User: The target is the plasmid maintenance system killer protein from Pyramidobacter.

Target sequence: MLTTFKSKRLERVCTSDKAAIRAYGVEMAGKLVQRLNEIHAADSVDFLLAHRIGRCHELHGNLEGTLAMDLVQPHRLLFTRDGRIQGIEAVKITKIENDYH

Starting minibinder: SDEGLTDEQTIEKIRKLIEFFREIAEKEPGSDAGQRSAIFAKLASRLFDSWMPSYEGGKPPMSALELLKLLKTQARQLGNKDQLAEFDKLNN

Predicted structure:
Amino acid sequence: MLTTFKSKRLERVCTSDKAAIRAYGVEMAGKLVQRLNEIHAADSVDFLLAHRIGRCHELHGNLEGTLAMDLVQPHRLLFTRDGRIQGIEAVKITKIENDYH
Amino acid sequence: SDEGLTDEQTIEKIRKLIEFFREIAEKEPGSDAGQRSAIFAKLASRLFDSWMPSYEGGKPPMSALELLKLLKTQARQLGNKDQLAEFDKLNN
Repeated sequence: MLTTFKSKRLERVCTSDKAAIRAYGVEMAGKLVQRLNEIHAADSVDFLLAHRIGRCHELHGNLEGTLAMDLVQPHRLLFTRDGRIQGIEAVKITKIENDYH
Repeated sequence: SDEGLTDEQTIEKIRKLIEFFREIAEKEPGSDAGQRSAIFAKLASRLFDSWMPSYEGGKPPMSALELLKLLKTQARQLGNKDQLAEFDKLNN
């Protein structure tokens, strides 16, 4: 699938190993690259959900329509469906969430 | 630069871009660079193959230049920045 980003900060962190390591450390940077590779390789969000790639699941309530994939605990990668270009599905990366309790 | 190209030249550059990454994937299939190149080449091929009939029909969803820029952005997002820079040196 294609990717877009909600902000230039997210784009920089997701596309630069140096920026990701600086912001989150080496383990998080590696997991983030893995999740983005999985998103790019997948044909649809429904594929990610059906195969539980990165424990991909839909959020509910005030985050309805948002999907989450695991990063290094307690962090998650949040994204939304972002339409299609010539039948190729796109997602928008919206947040690297700290799901701390 | 990419902005000075005709549509036909831009389309040919897109074909060369896809083939460049396919060759990396074929030569280095077990490496991280080979794996990222394979993912990119597959995505780029699907987008280009879907785009080309719309272009030939006179109703493309974006220009050939916009497609090339989109593909280069996707290559960078996959961590293929160094390989893309090598491609640009060979094809600019």

Nothing here is measured; all structures and outcomes are computed predictions.

Does the variant with R46W and R76K gain or lose affinity compared with the starting design?

Expert: It is predicted to lose affinity. Binder Arg46, in helix 2, forms a salt bridge with target Asp43 and rests on Ile88, while binder Arg76, in helix 3, only grazes target Thr15. The variant has no reliable pose. Losing the charge pair is a plausible cause, but neither substitution is isolated.

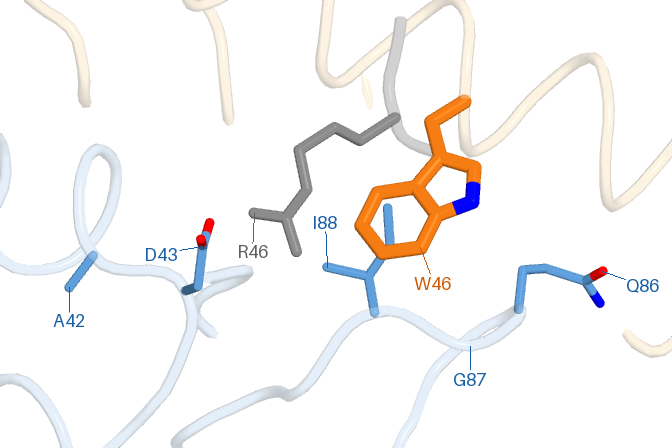
R46W is shown near target Asp43 and Ile88, with the old side chain gray, the new one orange and target residues blue. These views use one predicted model apiece and draw its polar contacts as dashes; a bond that most other predictions lack is treated as absent in the text.

User: Would P61H with M62Y hurt how the binder sticks?

Expert: Yes, the pair is predicted to hurt. In the binder's loop, Pro61 lies against target Gln86, and Met62 brushes target Ile85. Two aromatic rings may fit poorly here, though the modelled complex is too uncertain to tell.

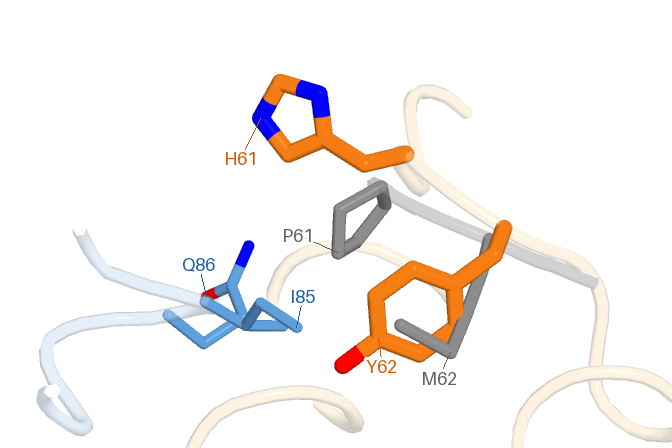
P61H and M62Y appear by target Ile85 and Gln86, with the variant laid onto the earlier pose.

User: Does L47P make a better or a worse binder?

Expert: A far worse one, by prediction. Binder Leu47 sits against target Leu2 and Ile88. No dependable pose emerges with proline, which probably both removes that hydrophobic contact and disrupts helix 2.

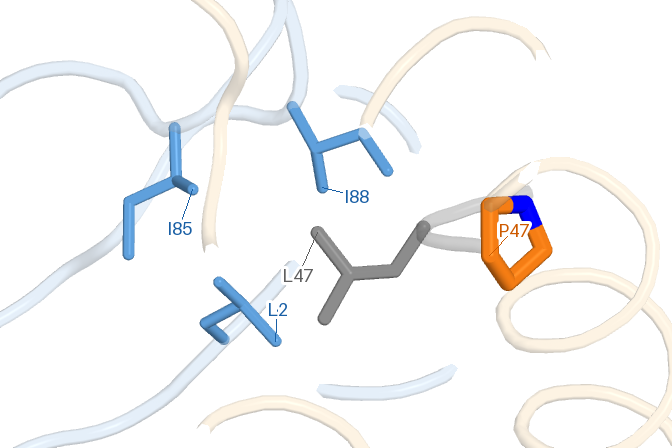
L47P is overlaid on the earlier pose beside target Leu2, Ile85 and Ile88.

User: Does L43V gain or lose affinity?

Expert: It loses predicted affinity. Leu43, in binder helix 2, meets target Leu2. Valine is also hydrophobic, but its shorter reach and poorer fit to a helix may matter. Its own contacts are uncertain.

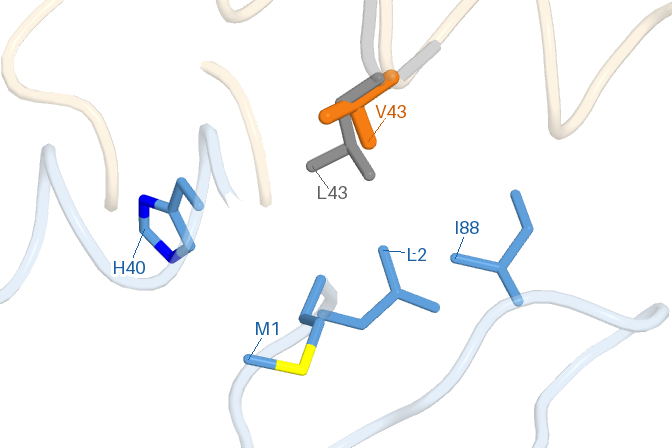
L43V is shown with target Met1, Leu2, His40 and Ile88.

User: Would S54L hurt binding?

Expert: No real effect is expected. Neither side chain at this helix 2 position consistently touches the target. Elsewhere, binder Gln74 loses its hydrogen bond to target His40, and binder Leu78 leaves target Asn37, apparently at little cost. The starting design remains the current lead.

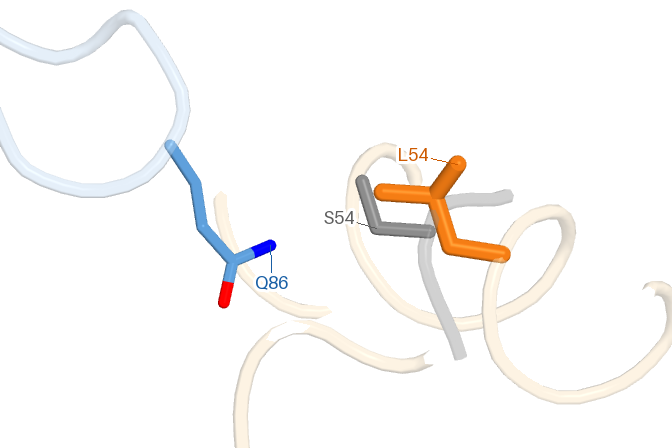
S54L is shown with target Gln86.

User: Is the binder better or worse with I39L and S50N?

Expert: Neither; it is predicted to stay comparable, so the current lead stands. In binder helix 2, Ile39 covers target Asn37, His40 and Ala41, and leucine retains Asn37 and Ala41. Binder Asn50 keeps serine's hydrogen bond to the backbone of target Gln86, without the packing. These conservative substitutions seem to preserve enough of the fit.

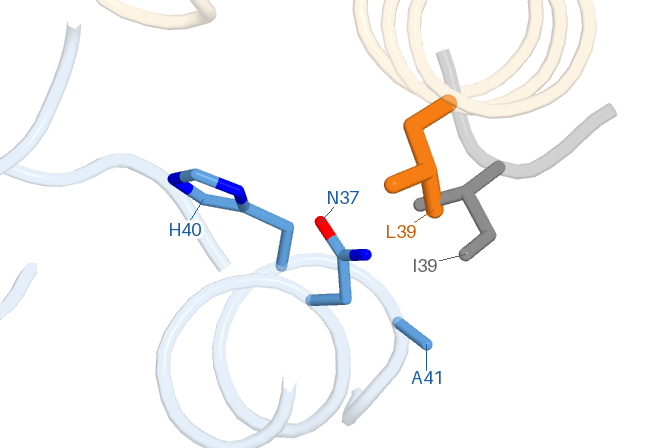
I39L appears beside target Asn37, His40 and Ala41.

User: Do L47F and R76V together raise or lower affinity?

Expert: They lower predicted affinity, and no trustworthy pose results. Phenylalanine may be too bulky where binder Leu47 meets target Leu2 and Ile88. Binder Arg76 hardly reaches target Thr15, but valine could weaken helix 3, so either substitution may be responsible.

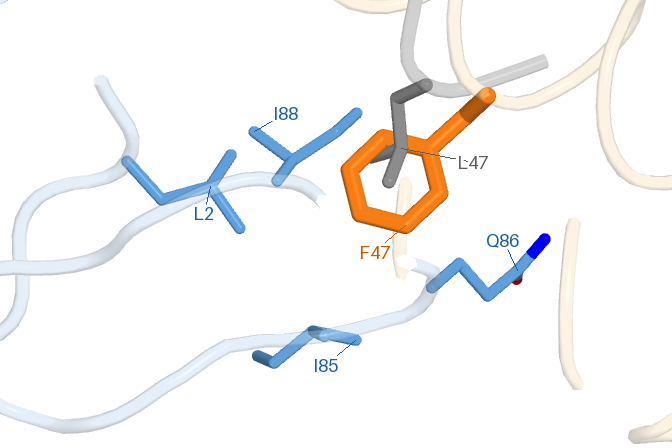
L47F is shown among target Leu2, Ile85, Gln86 and Ile88.

User: Would K42R with P61S hurt binding?

Expert: No, the pair is predicted to help greatly, and this variant becomes the current lead. Lys42, in binder helix 2, has no stable target partner, whereas arginine forms a salt bridge with target Asp43. In the binder's loop, Ser61 hydrogen-bonds to target Gln86, where proline offers only packing. Either or both could explain the gain. The binder's Gln74 bond to target His40 and Leu78 contact with target Asn37 drop out.

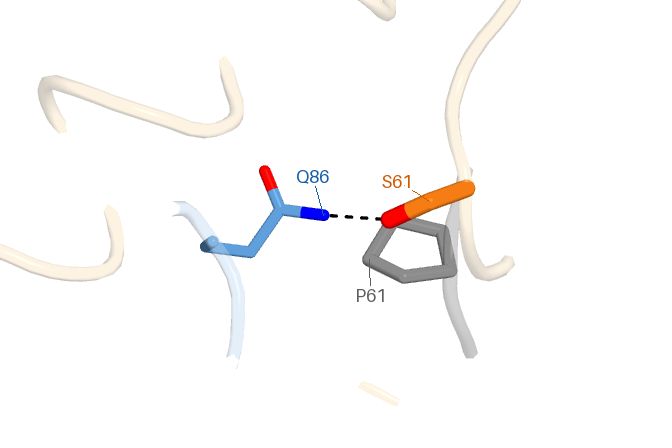
P61S appears beside target Gln86.

User: Does Q74N make the current lead better or worse?

Expert: Worse, as modelled. Gln74, in binder helix 3, leans on target Leu2 and hydrogen-bonds to the backbone of target Thr3. Asparagine merely skims Leu2, suggesting that the same amide on a shorter side chain cannot span the gap.

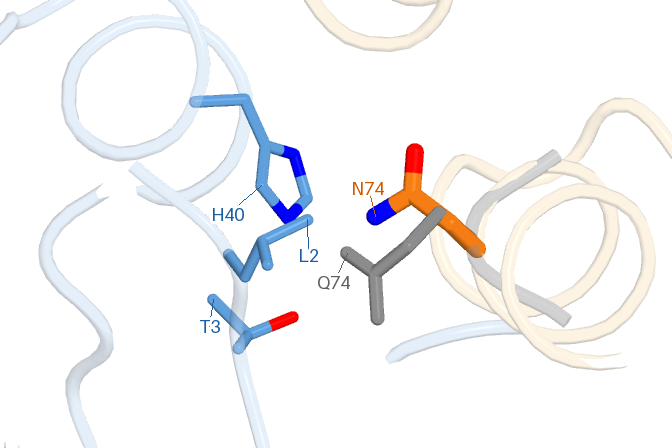
Q74N is shown with target Leu2, Thr3 and His40.

User: Does the variant with I39H and W51Y gain or lose affinity?

Expert: It is predicted to lose heavily, and its pose is unresolved. In binder helix 2, Ile39 lies across target Asn37, His40 and Ala41, while Trp51 rests on target Gln86. The more polar histidine may replace isoleucine poorly, but this variant alone cannot separate the substitutions.

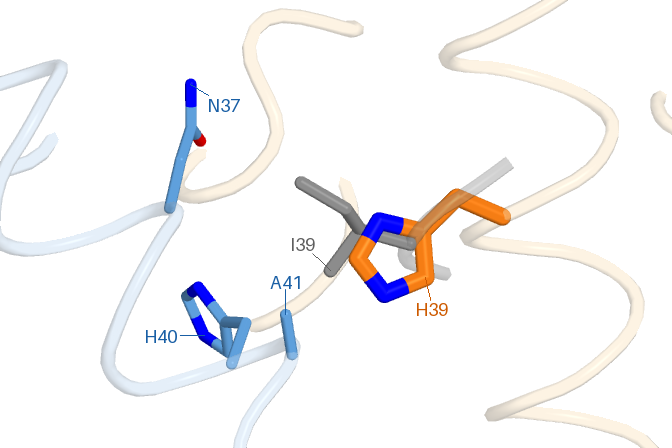
I39H appears by target Asn37, His40 and Ala41.

User: Would M62H hurt how the binder sticks?

Expert: Yes, it is predicted to hurt badly, leaving no convincing pose. Met62, in the binder's loop, only grazes target Ile85 and Gln86, so its contacts do not explain so large a loss.

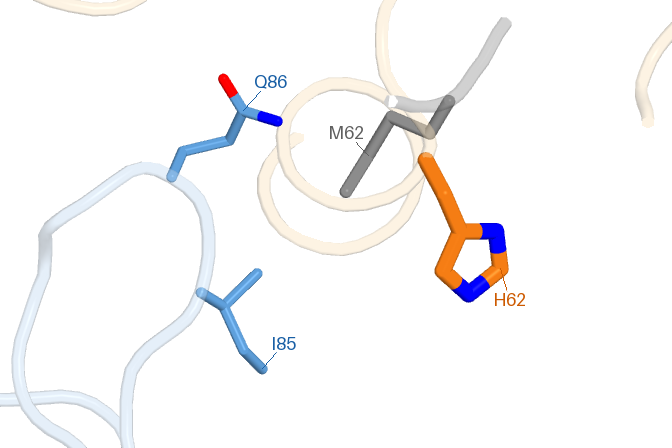
M62H is overlaid on the earlier pose near target Ile85 and Gln86.

User: Does Q77Y give a better or a worse binder?

Expert: A far better one in the prediction, and it becomes the current lead. Gln77, in binder helix 3, hydrogen-bonds to target Thr3 and touches Phe5 and Thr15. Tyrosine lies against all of these and also reaches target Glu11, moving the hydrogen bond there. Its broad ring and polar tip probably suit this mixed surface.

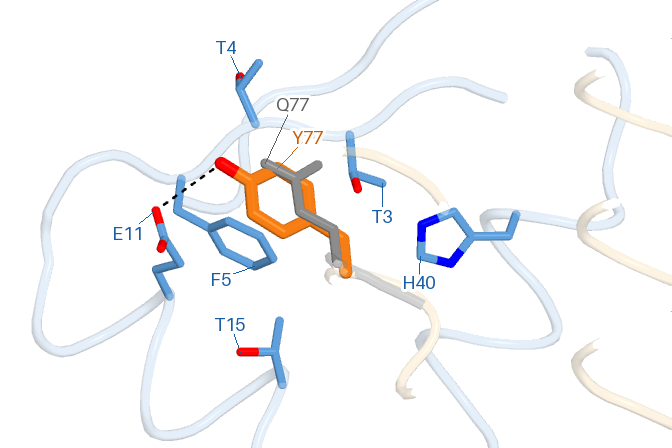
Q77Y is shown with target Thr3, Phe5, Glu11 and Thr15.

User: Does the variant with D32L and Y77N gain or lose affinity?

Expert: It gains predicted affinity, and both substitutions carry forward. Asp32, in binder helix 2, makes no lasting target contact, while leucine finds the hydrophobic target Val33. Binder Asn77 gives up target Glu11, keeps Phe5 and Thr15, and hydrogen-bonds to both the backbone and side chain of Thr3. Binder Leu70 also picks up target Ile85. Neither substitution can take sole credit, so asparagine need not be better than tyrosine.

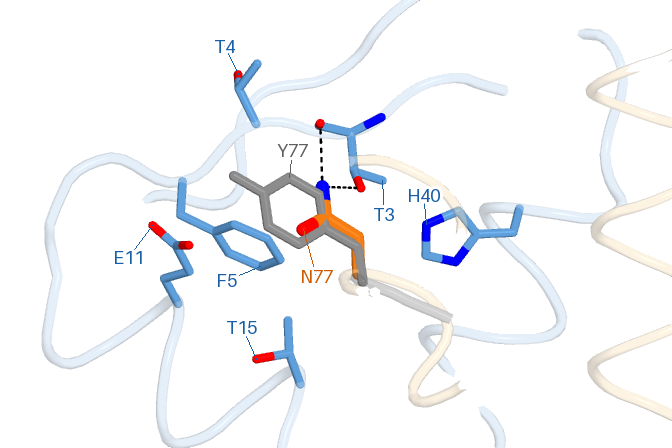
Y77N appears with target Thr3, Phe5, Glu11 and Thr15.

User: Would L43S hurt binding?

Expert: Yes, a large loss is predicted. Binder Leu43 nestles against target Met1 and Leu2, whereas serine scarcely reaches Leu2 and Ile88. Binder Leu47 gains target Leu2, but binder Arg46 loses packing on target Asp43, and binder Asn77 loses its grip on target Thr15 and its bond to the Thr3 side chain. As with valine, a smaller residue seems to leave this site underfilled.

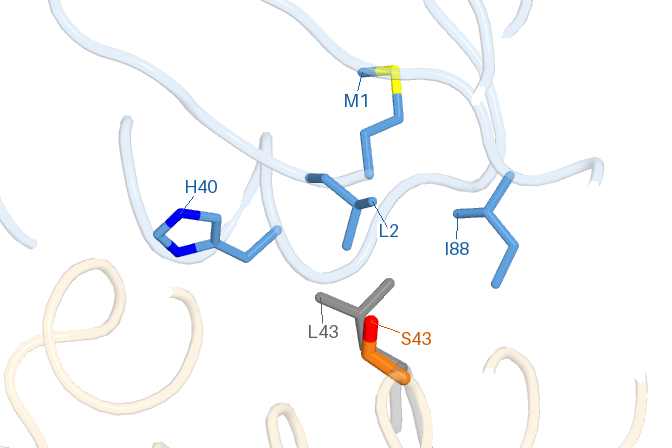
L43S is shown near target Met1, Leu2 and Ile88.

User: Is the binder better or worse with L47Q and Q74Y?

Expert: It is predicted to be much worse. Binder Leu47 normally contacts target Ile85, Gln86 and Ile88, and binder Gln74 holds target Leu2 and Thr3. The variant docks differently, with Gln47 hydrogen-bonding to target Asn37 and the Gln34 backbone, and Tyr74 to target Glu38. These new bonds apparently cannot replace the original fit, though each substitution's share is unknown.

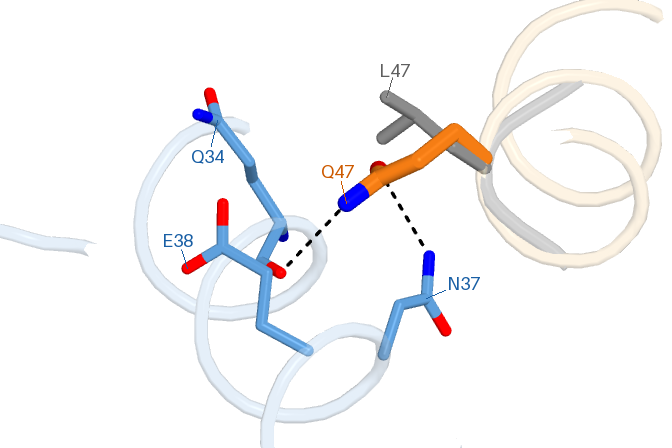
L47Q appears by target Gln34, Asn37 and Glu38, with the old binder laid onto the new pose.

User: Does S50Q gain or lose affinity?

Expert: Neither; predicted affinity is conserved, and the current lead keeps Ser50. Glutamine still touches target Gln86 but lacks serine's hydrogen bond to its backbone, which therefore seems dispensable. Binder Leu47 gains target Leu2, while it and binder Leu70 lose target Ile85.

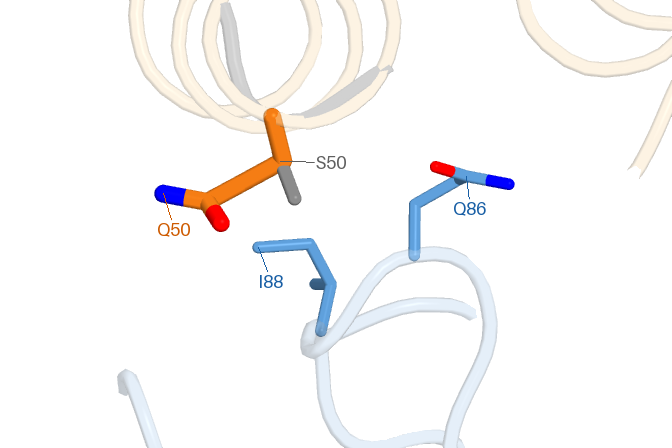
S50Q is shown with target Gln86 and Ile88.

User: Would W51Y alone hurt binding?

Expert: No real effect is predicted, and Trp51 stays. Tyrosine rests on target Gln86 as tryptophan does, although binder Leu47 loses target Ile85. This points to I39H as the likelier problem in the earlier pair, though the current lead has changed since.

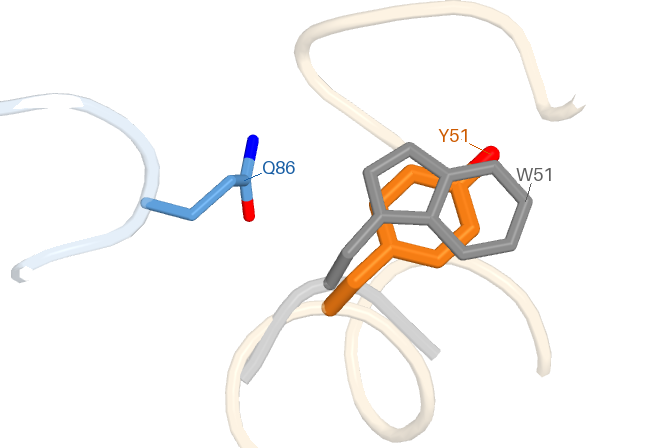
W51Y appears beside target Gln86.

User: Does W51S make a better or a worse binder?

Expert: A far worse one, as computed. Serine hydrogen-bonds to target Gln86 instead of covering it with a ring. Binder Arg42 loses its bond to the backbone of target Ala41, and binder Arg46 and Leu47 lose packing on target Asp43 and Ile85, respectively. New contacts from binder Leu47 to target Leu2 and binder Met62 to target Gln86 do not compensate. Since tyrosine is tolerated, aromatic bulk probably matters.

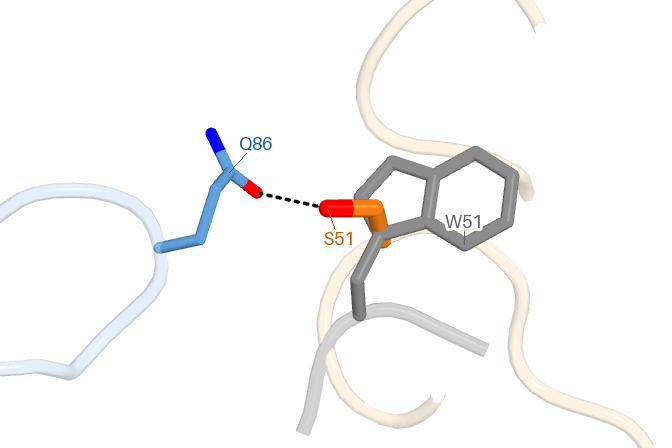
W51S is shown with target Gln86.

User: Does the variant with R36M and R46K gain or lose affinity?

Expert: It is expected to lose affinity. Arg36, in binder helix 2, forms a salt bridge with target Asp17, while methionine only brushes target Asn37. Binder Lys46 keeps the salt bridge to target Asp43 and the Ile88 contact, but not arginine's packing on Asp43. The missing Asp17 bridge is a plausible cause, though both substitutions may contribute.

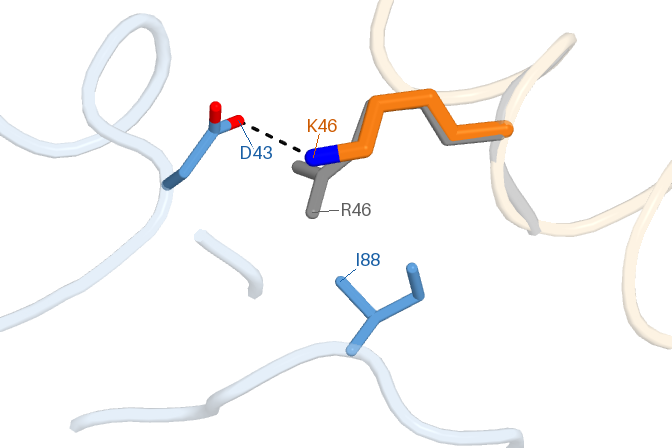
R46K appears with target Asp43 and Ile88.

User: Which design is best overall, and what does this target want from a binder?

Expert: The best carries D32L, K42R, P61S and Q77N relative to the start. It is predicted to bind far better, with a confidently modelled interface.

Its sequence: SDEGLTDEQTIEKIRKLIEFFREIAEKEPGSLAGQRSAIFARLASRLFDSWMPSYEGGKPSMSALELLKLLKTQARNLGNKDQLAEFDKLNN

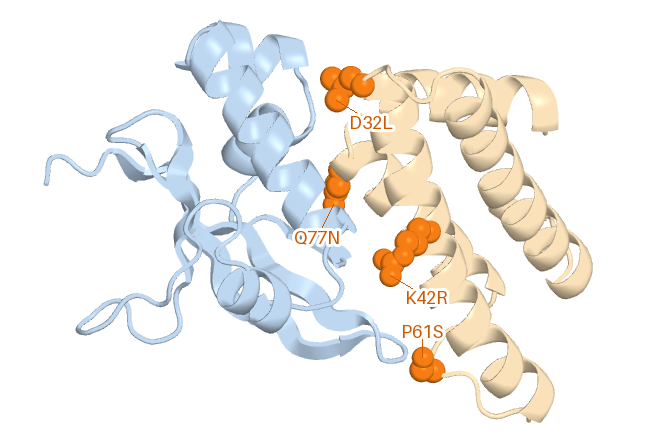
The final complex shows the target in pale blue and the binder in pale orange, with side chains that differ from the start as orange spheres.

The predictions favor an aliphatic center on binder helix 2: Ile39 against target Asn37, His40 and Ala41, Leu43 against target Met1 and Leu2, and Leu47 against target Ile85 and Ile88. Binder Leu32, Leu70 and Leu78 extend that surface. Around it, the predictions favor arginines at 36, 42 and 46 facing target Asp17 and Asp43, and an aromatic ring at 51 with Ser61 beside target Gln86. Near target Thr3, they favor glutamine's reach at 74 and asparagine or tyrosine at 77.

Binder positions 50 and 54 appear tolerant. The predictions argue against shortening 43 or 74, serine at 51, proline at 47 and histidine in place of Met62. Trading hydrophobic packing for new hydrogen bonds at 47 or 51 also looks unpromising.